# Tuning a minibinder against ribosomal protein bL21

The site on bL21, a protein of the bacterial large ribosomal subunit, poses a problem of mixed chemistry. Its strands and loops present aromatic and aliphatic side chains alongside charges and exposed backbone. A binder must cover the nonpolar patches without crowding them, while leaving polar groups with a partner or access to water.

Target sequence: MYAIVESGGKQYKVQEGELFRVELLKSEEGSTLDISDVLAVVDGDNFKFGTPRVEGAKVVCSVLKHDKAKKILVFKYKPKKNYRRKQGHRQPYTLLKVEKIEA

Starting sequence of the 88-residue helical binder: DSEKEAAKALLRNLLIVMKLFPDDPDIVIRFGKSVMKRLRGYKKVAKKISKLVDEYKEAAKKGDKKAIKKFLKKADKAFDELEKLLDQ

This is the structural model for those sequences.
């Protein structure tokens, strides 16, 4: 079983017990939060698709830490891959653990 | 009206799923079929969605990420046009 959730304008495919990184949240480390922006829940052959959200669904998460991603280095000069020109940037993120998908 | 807004939400969510899972065609195809069934009352829109799902299937069969990226660029414009059709 997995869900598709939206957080910070980005979407994630998540399963119970999974760790995943989202755009930085203000929740305290060690706290629990619910993601109610659930776009889909897939459980074997059972599909629930939101219009826009799956009503009554939520993903319960533990907030593990807030941190910054690895430095993005611009080593490649090729134009098709050179849209990341910001040297030394580390994207802030929140690490979440999926405790339960309630559908 | 609420039916039209629900139709737009289904289109938005289908495009999101296509963009999120370029390497997982099963969810895109299943969602696409569900959207086509729910939008049967909008014949032009449902027909266009069916074509887009078929094109996605062909791109996914190739296993070529470049083909899927090219499809997704086309899909962005196509979904904008579909939303406009729903407003007519």
């Amino acid at each position: 079983m997995y869900a598709i959730v939206e957080s910070g304008g980005k979407q994630y495919k998540v399963q119970e017990g999974e760790l995943f990184r989202v755009e930085l949240l203000k929740s305290e480390e060690g706290s629990t939060l619910d993601i109610s922006d659930v776009l889909a829940v897939v459980d074997g052959d059972n599909f629930k698709f939101g219009t826009p959200r799956v009503e009554g669904a939520k993903v319960v998460c533990s907030v593990l830490k807030h941190d910054k991603a690895k430095k993005i280095l611009v080593f490649k000069y090729k134009p098709k891959k050179n849209y990341r020109r910001k040297q030394g940037h580390r994207q802030p993120y929140t690490l979440l653990k999926v405790e339960k998908i309630e559908a | 009206d609420s039916e039209k807004e629900a139709a737009k939400a289904l289109l938005r969510n289908l495009l999101i799923v296509m963009k999120l899972f370029p390497d997982d065609p099963d969810i895109v195809i299943r969602f696409g079929k569900s959207v086509m069934k729910r939008l049967r009352g909008y014949k032009k829109v449902a027909k266009k969605i069916s074509k887009l799902v078929d094109e996605y299937k062909e791109a996914a069969k190739k296993g070529d990420k470049k083909a899927i990226k090219k499809f997704l660029k086309k899909a962005d414009k196509a979904f904008d046009e579909l939303e406009k059709l729903l407003d007519q």

All structures and outcomes here are computed predictions, with no measured affinities behind them. Each candidate was made from, and compared with, the baseline, meaning the best design up to that point. Mutations always refer to the binder.

At the start, binder helix 1 reached from the target's Thr51–Pro52 loop to its Gln11. The binder loop that follows met the target's Ile4 and Lys13, and helix 2 lay against the target's Phe47 and Phe49.

## 1. Ala9Leu + Leu20Arg + Phe31Tyr

This candidate ranked lower and was dropped. In helix 1, Ala9 had touched the target's Thr51 and Pro52, and Leu20 its Gln11. In helix 2, Phe31 had rested against target Phe49. The mutant could not be docked reliably, so the added bulk, charge and hydroxyl all remained suspects.

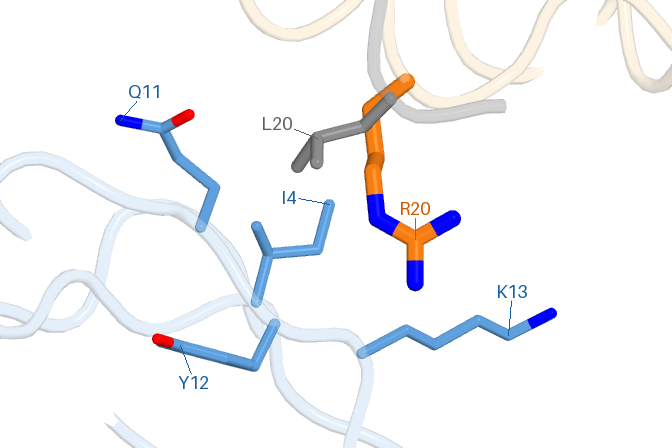
Leu20Arg beside target Ile4, Gln11, Tyr12 and Lys13, with the old side chain in gray, the new one in orange and target residues in blue. Here and below, any dashes link polar atoms that lie close in one sampled model; only those that persist from model to model count as bonds in the text.

## 2. Arg30Phe

Predicted affinity was lower, and the baseline stayed. Arg30, in helix 2, had formed a salt bridge with target Asp45 while lying against target Phe47. Phenylalanine offers nonpolar surface but cannot pair with a carboxylate. That may explain the decline, although the mutant's placement was too uncertain to inspect.

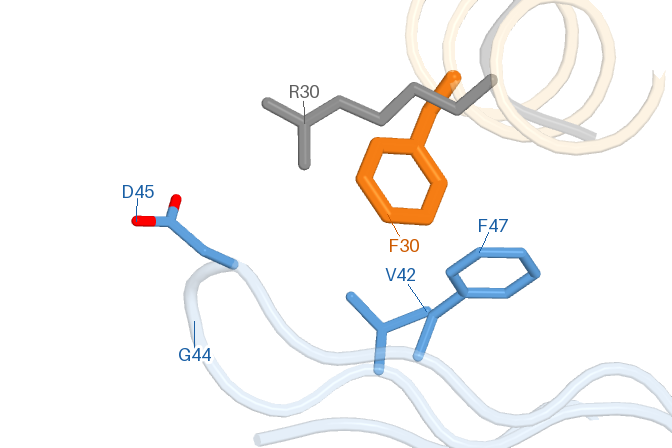
Arg30Phe with target Val42, Gly44, Asp45 and Phe47.

## 3. Asn13Leu

This candidate outperformed the baseline in silico and replaced it. Asn13, in helix 1, had hydrogen-bonded to the backbone of target Gly50 and Pro52. Leucine instead settled against target Leu39, Ala40 and Phe49. Binder Leu10, Leu20 and Phe31 also gained contacts, with target Phe49, Ile4 and Ala40 respectively, while binder Arg12 lost a salt bridge to target Glu6.

Hydrogen bonds at an interface largely replace those already made with water, so their net value can be small. Covering this hydrophobic patch was apparently worth more than the polar contacts given up.

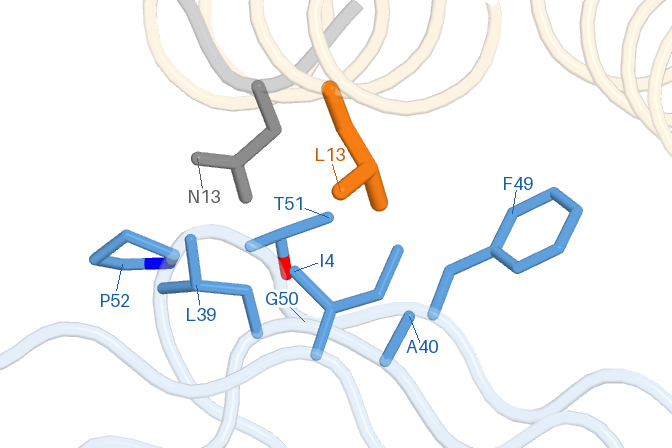
Asn13Leu with target Leu39, Ala40, Phe49, Gly50 and Pro52.

## 4. Val35Leu

The candidate ranked level with the baseline and was not kept. Val35, in helix 2, had only grazed target Phe49, and the longer leucine reached it properly. Meanwhile, binder Phe21 lost touch with target Ile4, so the local gain may have been offset.

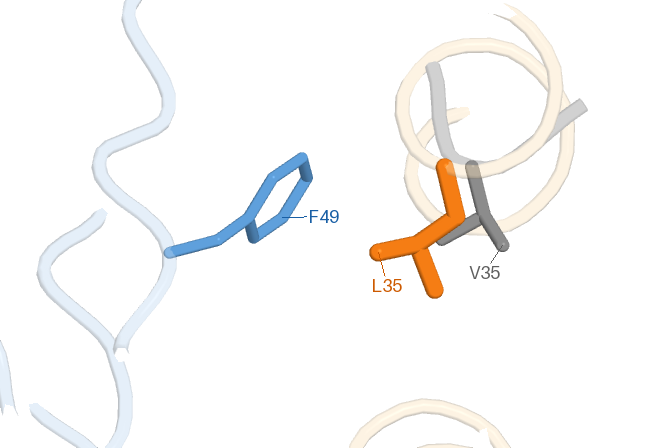
Val35Leu next to target Phe49.

## 5. Ile27Arg + Phe31Ile + Ser34Lys

These helix 2 mutations left predicted affinity about unchanged and were set aside. Ile27 had brushed target Val42 and Phe47, and arginine was similarly marginal, near Val42 and Gly44. Ile31 preserved contact with target Phe47 and Phe49 but no longer reached Ala40. Lys34 added target Phe47 to serine's contact with Phe49, while binder Arg30 lost Phe47. An aliphatic residue was thus tolerated at position 31, at least in this combination.

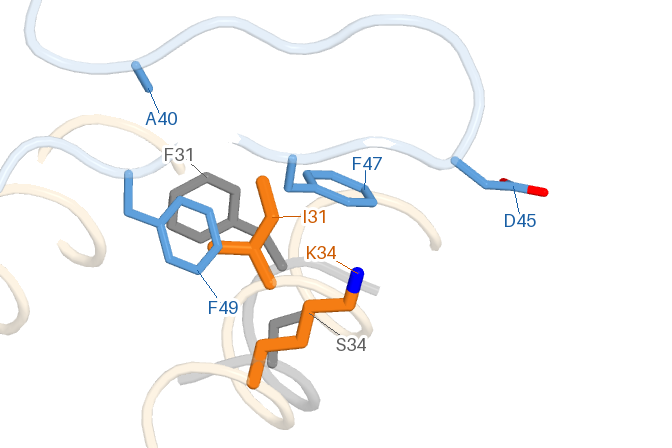
Phe31Ile and Ser34Lys with target Ala40, Asp45, Phe47 and Phe49.

## 6. Leu13Trp + Leu20Trp + Phe21Gln

The candidate ranked far lower and was discarded. Leu13 had covered target Leu39, Ala40 and Phe49, and Leu20 had met target Ile4, Gln11 and Lys13. Phe21, in the loop, had touched target Tyr2, Ile4 and Lys13. No dependable complex emerged for the mutant. The tryptophans may have crowded helix 1 off the target, or glutamine may have removed needed hydrophobic cover.

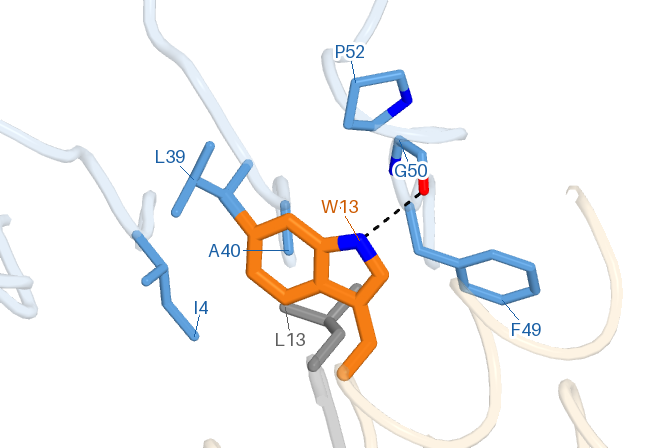
Leu13Trp with target Ile4, Leu39, Ala40 and Phe49.

## 7. Leu13Phe + Arg30Tyr

Predicted affinity was much lower, so the baseline remained. The binding geometry was unresolved, but tyrosine could not reproduce Arg30's salt bridge with target Asp45. The arginine had also touched target Phe47 and hydrogen-bonded to the Gly44 backbone. At position 13, a rigid ring may have fitted the Leu39 patch of the target less well than leucine. Since an aromatic at position 30 had already hurt on its own, Phe13's share was unclear.

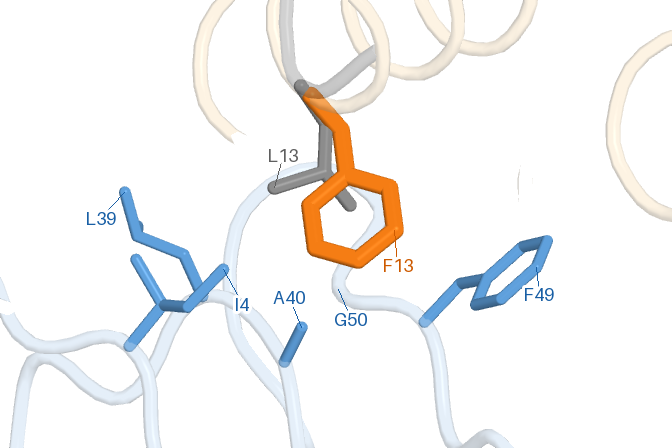
Leu13Phe laid onto the earlier design's pose, with target Leu39, Ala40 and Phe49.

## 8. Ala9Ser + Asp24Met + Ile49Val

This candidate was superior by the score and became the baseline. Ser9, in helix 1, kept alanine's contact with target Thr51 but not Pro52. Asp24, in the loop, had paired with target Lys13 at the start but by now had no stable partner, whereas methionine reached target Tyr2. Binder position 49, in helix 3, made no lasting target contact with either residue. Trading an idle charge for a flexible nonpolar chain was a plausible source of the gain, though it was not tested alone.

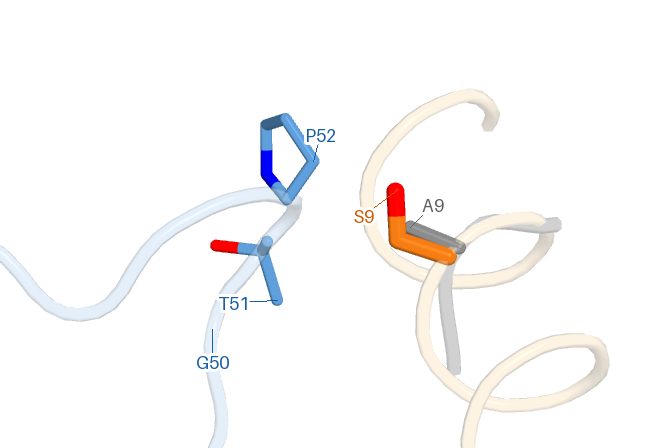
Ala9Ser beside target Gly50, Thr51 and Pro52.

## 9. Leu20Val + Phe31Tyr

The pair underperformed badly in silico and was rejected, with no trustworthy binding mode to examine. Leu20 had lain along target Gln11, Tyr12 and Lys13. Valine has less reach, and its β-branch suits helices less well. Phe31 had sat among target Val42, Phe47 and Phe49, where a hydroxyl might lack a partner. Either effect could have caused the drop.

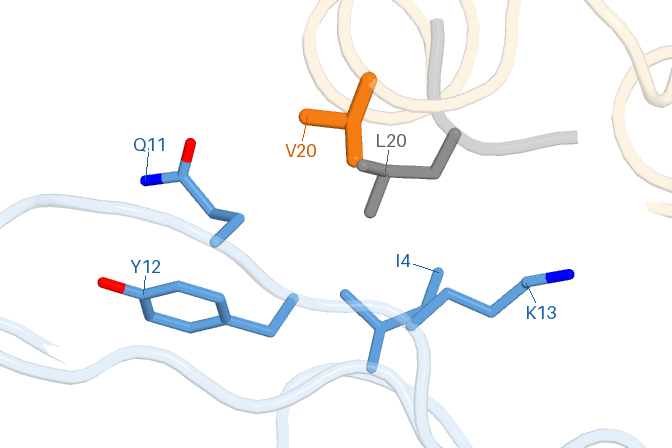
Leu20Val with target Ile4, Gln11, Tyr12 and Lys13.

## 10. Leu20Val + Met24Phe + Phe31Trp

This candidate was far inferior by the score and was not retained. Besides shortening residue 20, it stiffened the side chain that had met target Tyr2 and enlarged the ring facing target Val42, Phe47 and Phe49. The modelled complex was unreliable. Every candidate with a larger aromatic at position 31 had also changed Leu20, so the two positions could not be judged separately.

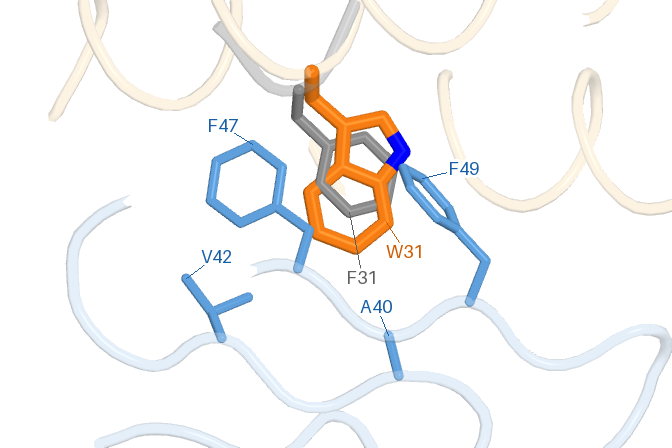
Phe31Trp with target Ala40, Val42, Phe47 and Phe49.

## 11. Ser34Ala + Val35Ile + Lys84Glu

Predicted affinity was higher, and all three mutations were carried forward. Positions 34 and 35, in helix 2, touched target Phe49 both before and after, while position 84, in helix 4, had no steady target contact. Alanine favors helices more than serine does, and both helix 2 mutations offered the ring a more hydrophobic surface. The contacts alone did not explain the gain, however: binder Leu20, Phe21 and Met24 lost target Lys13, Ile4 and Tyr2, respectively.

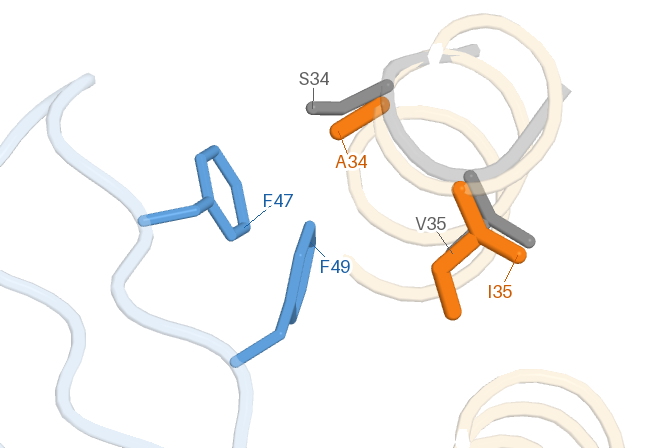
Ser34Ala and Val35Ile against target Phe47 and Phe49.

## 12. Pro22Gln + Ile35Leu

This candidate ranked far higher and became the baseline. Loop position 22 made no persistent target contact with either residue, and Leu35 touched target Phe49 as isoleucine had. The visible change was at binder Leu20, which left target Ile4, gained Tyr12 and Lys13, and formed a backbone hydrogen bond to Lys13.

Removing proline may have freed the end of helix 1 to settle against that strand. Leu35 had made no difference in candidate 4, which points toward Pro22Gln, but the surrounding sequence had since changed and neither mutation was isolated here.

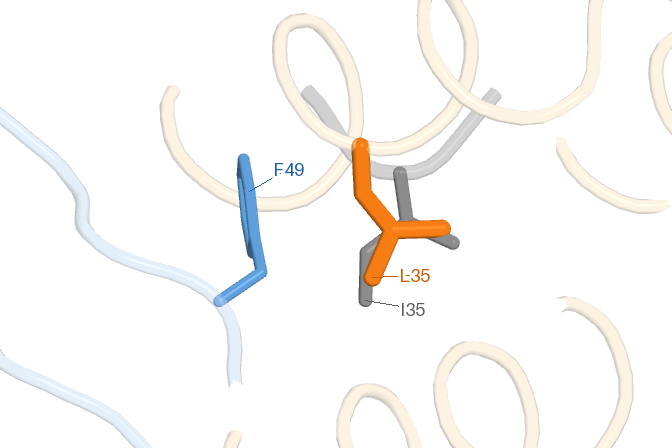
Ile35Leu next to target Phe49.

## 13. Arg38Gln

Predicted affinity held roughly steady, and the baseline was kept. Both side chains at this helix 2 position leaned against target Phe49. The contact therefore seemed not to need a positive charge, perhaps relying on the methylene groups that both residues carry.

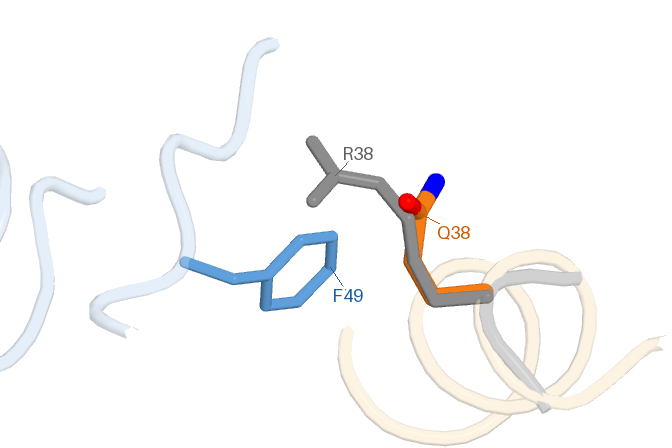
Arg38Gln next to target Phe49.

## 14. Lys51Arg + Lys61Ala + Leu72Ile

The candidate was comparable by the score and was not adopted. Binder positions 51 and 61, in helix 3, and 72, in helix 4, had no lasting hold on the target before or after. Binder Leu20 regained target Ile4 without evident benefit.

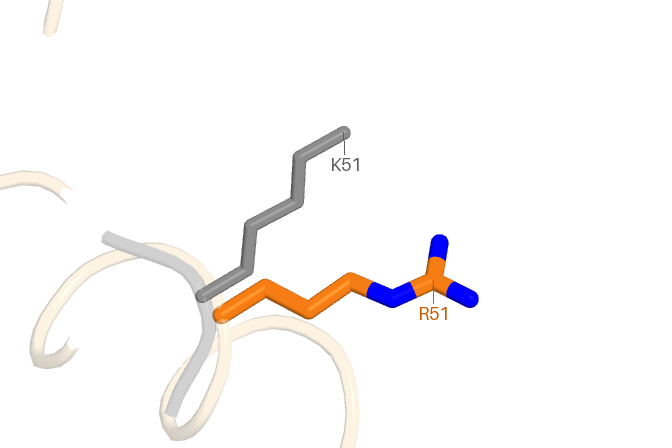
Lys51Arg, with no target residue close enough to be drawn.

## 15. Lys19Arg + Lys47Arg + Leu85Ile

This set performed about as well as the baseline in silico, which stayed in place. The swaps, in helices 1, 3 and 4 respectively, preserved charge or hydrophobicity at positions that did not engage the target, consistent with the flat result.

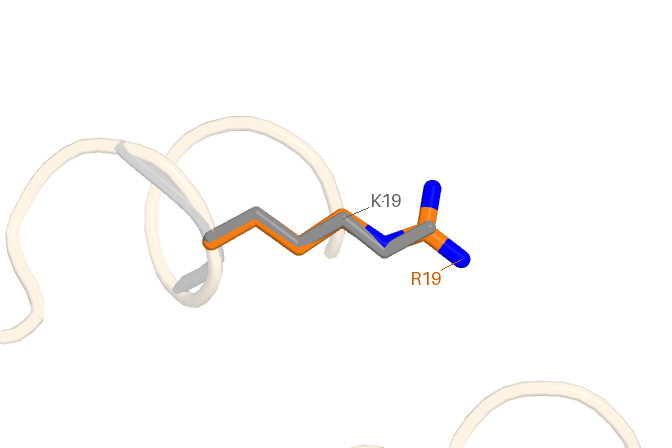
Lys19Arg, which has no target residue near enough to show.

## 16. Ser2Ala + Val17Ala + Lys61Ala

The ranking hardly moved, and the mutations were not kept. Binder positions 2, in helix 1, and 61, in helix 3, had no stable target partners. At position 17, in helix 1, alanine skimmed target Ile4 as valine had. Binder Leu20 gained target Ile4 and lost its backbone hydrogen bond to Lys13, suggesting that this bond alone did not account for the large gain in candidate 12.

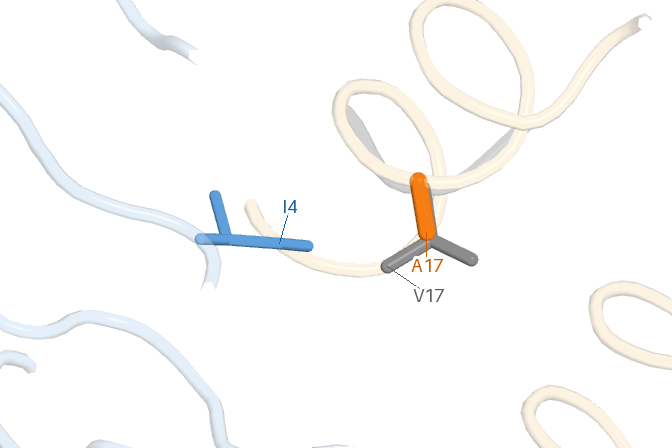
Val17Ala near target Ile4.

## The resulting design

Candidate 12 was the best overall, ranking far higher than the start with a confidently predicted interface. It carried Ala9Ser + Asn13Leu + Pro22Gln + Asp24Met + Ser34Ala + Val35Leu + Ile49Val + Lys84Glu.

Final sequence: DSEKEAAKSLLRLLLIVMKLFQDMPDIVIRFGKALMKRLRGYKKVAKKVSKLVDEYKEAAKKGDKKAIKKFLKKADKAFDELEELLDQ

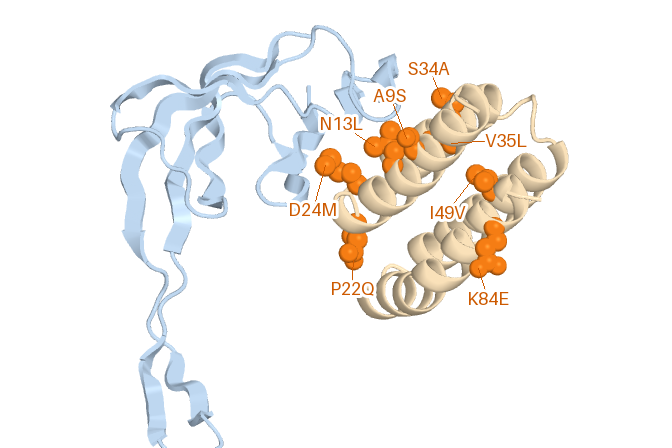
The whole final complex, with the target in pale blue, the binder in pale orange and side chains that differ from the start as orange spheres.

## What this target wants from a binder

The predictions favored hydrophobic cover around target Phe49, supplied by binder Leu10, Leu13, Phe31, Ala34 and Leu35, with arginine or glutamine at position 38. Leucine at position 13, which also covered target Leu39 and Ala40, had the clearest support. A positive side chain was favored at position 30, where arginine paired with target Asp45 and lay against Phe47.

At the other edge, the best model placed binder Leu20 along target Gln11–Lys13, Phe21 and Met24 against target Tyr2 and Lys13, and Asp23 in a salt bridge with that lysine. It also had no proline at position 22, and small residues at positions 6 and 9 beside target Thr51.

The predictions disfavored aromatics at position 30. They also argued against aromatics at 13, tyrosine or tryptophan at 31, and replacing Leu20, though those mutations were seen only in combinations. Conservative swaps away from the interface made little predicted difference.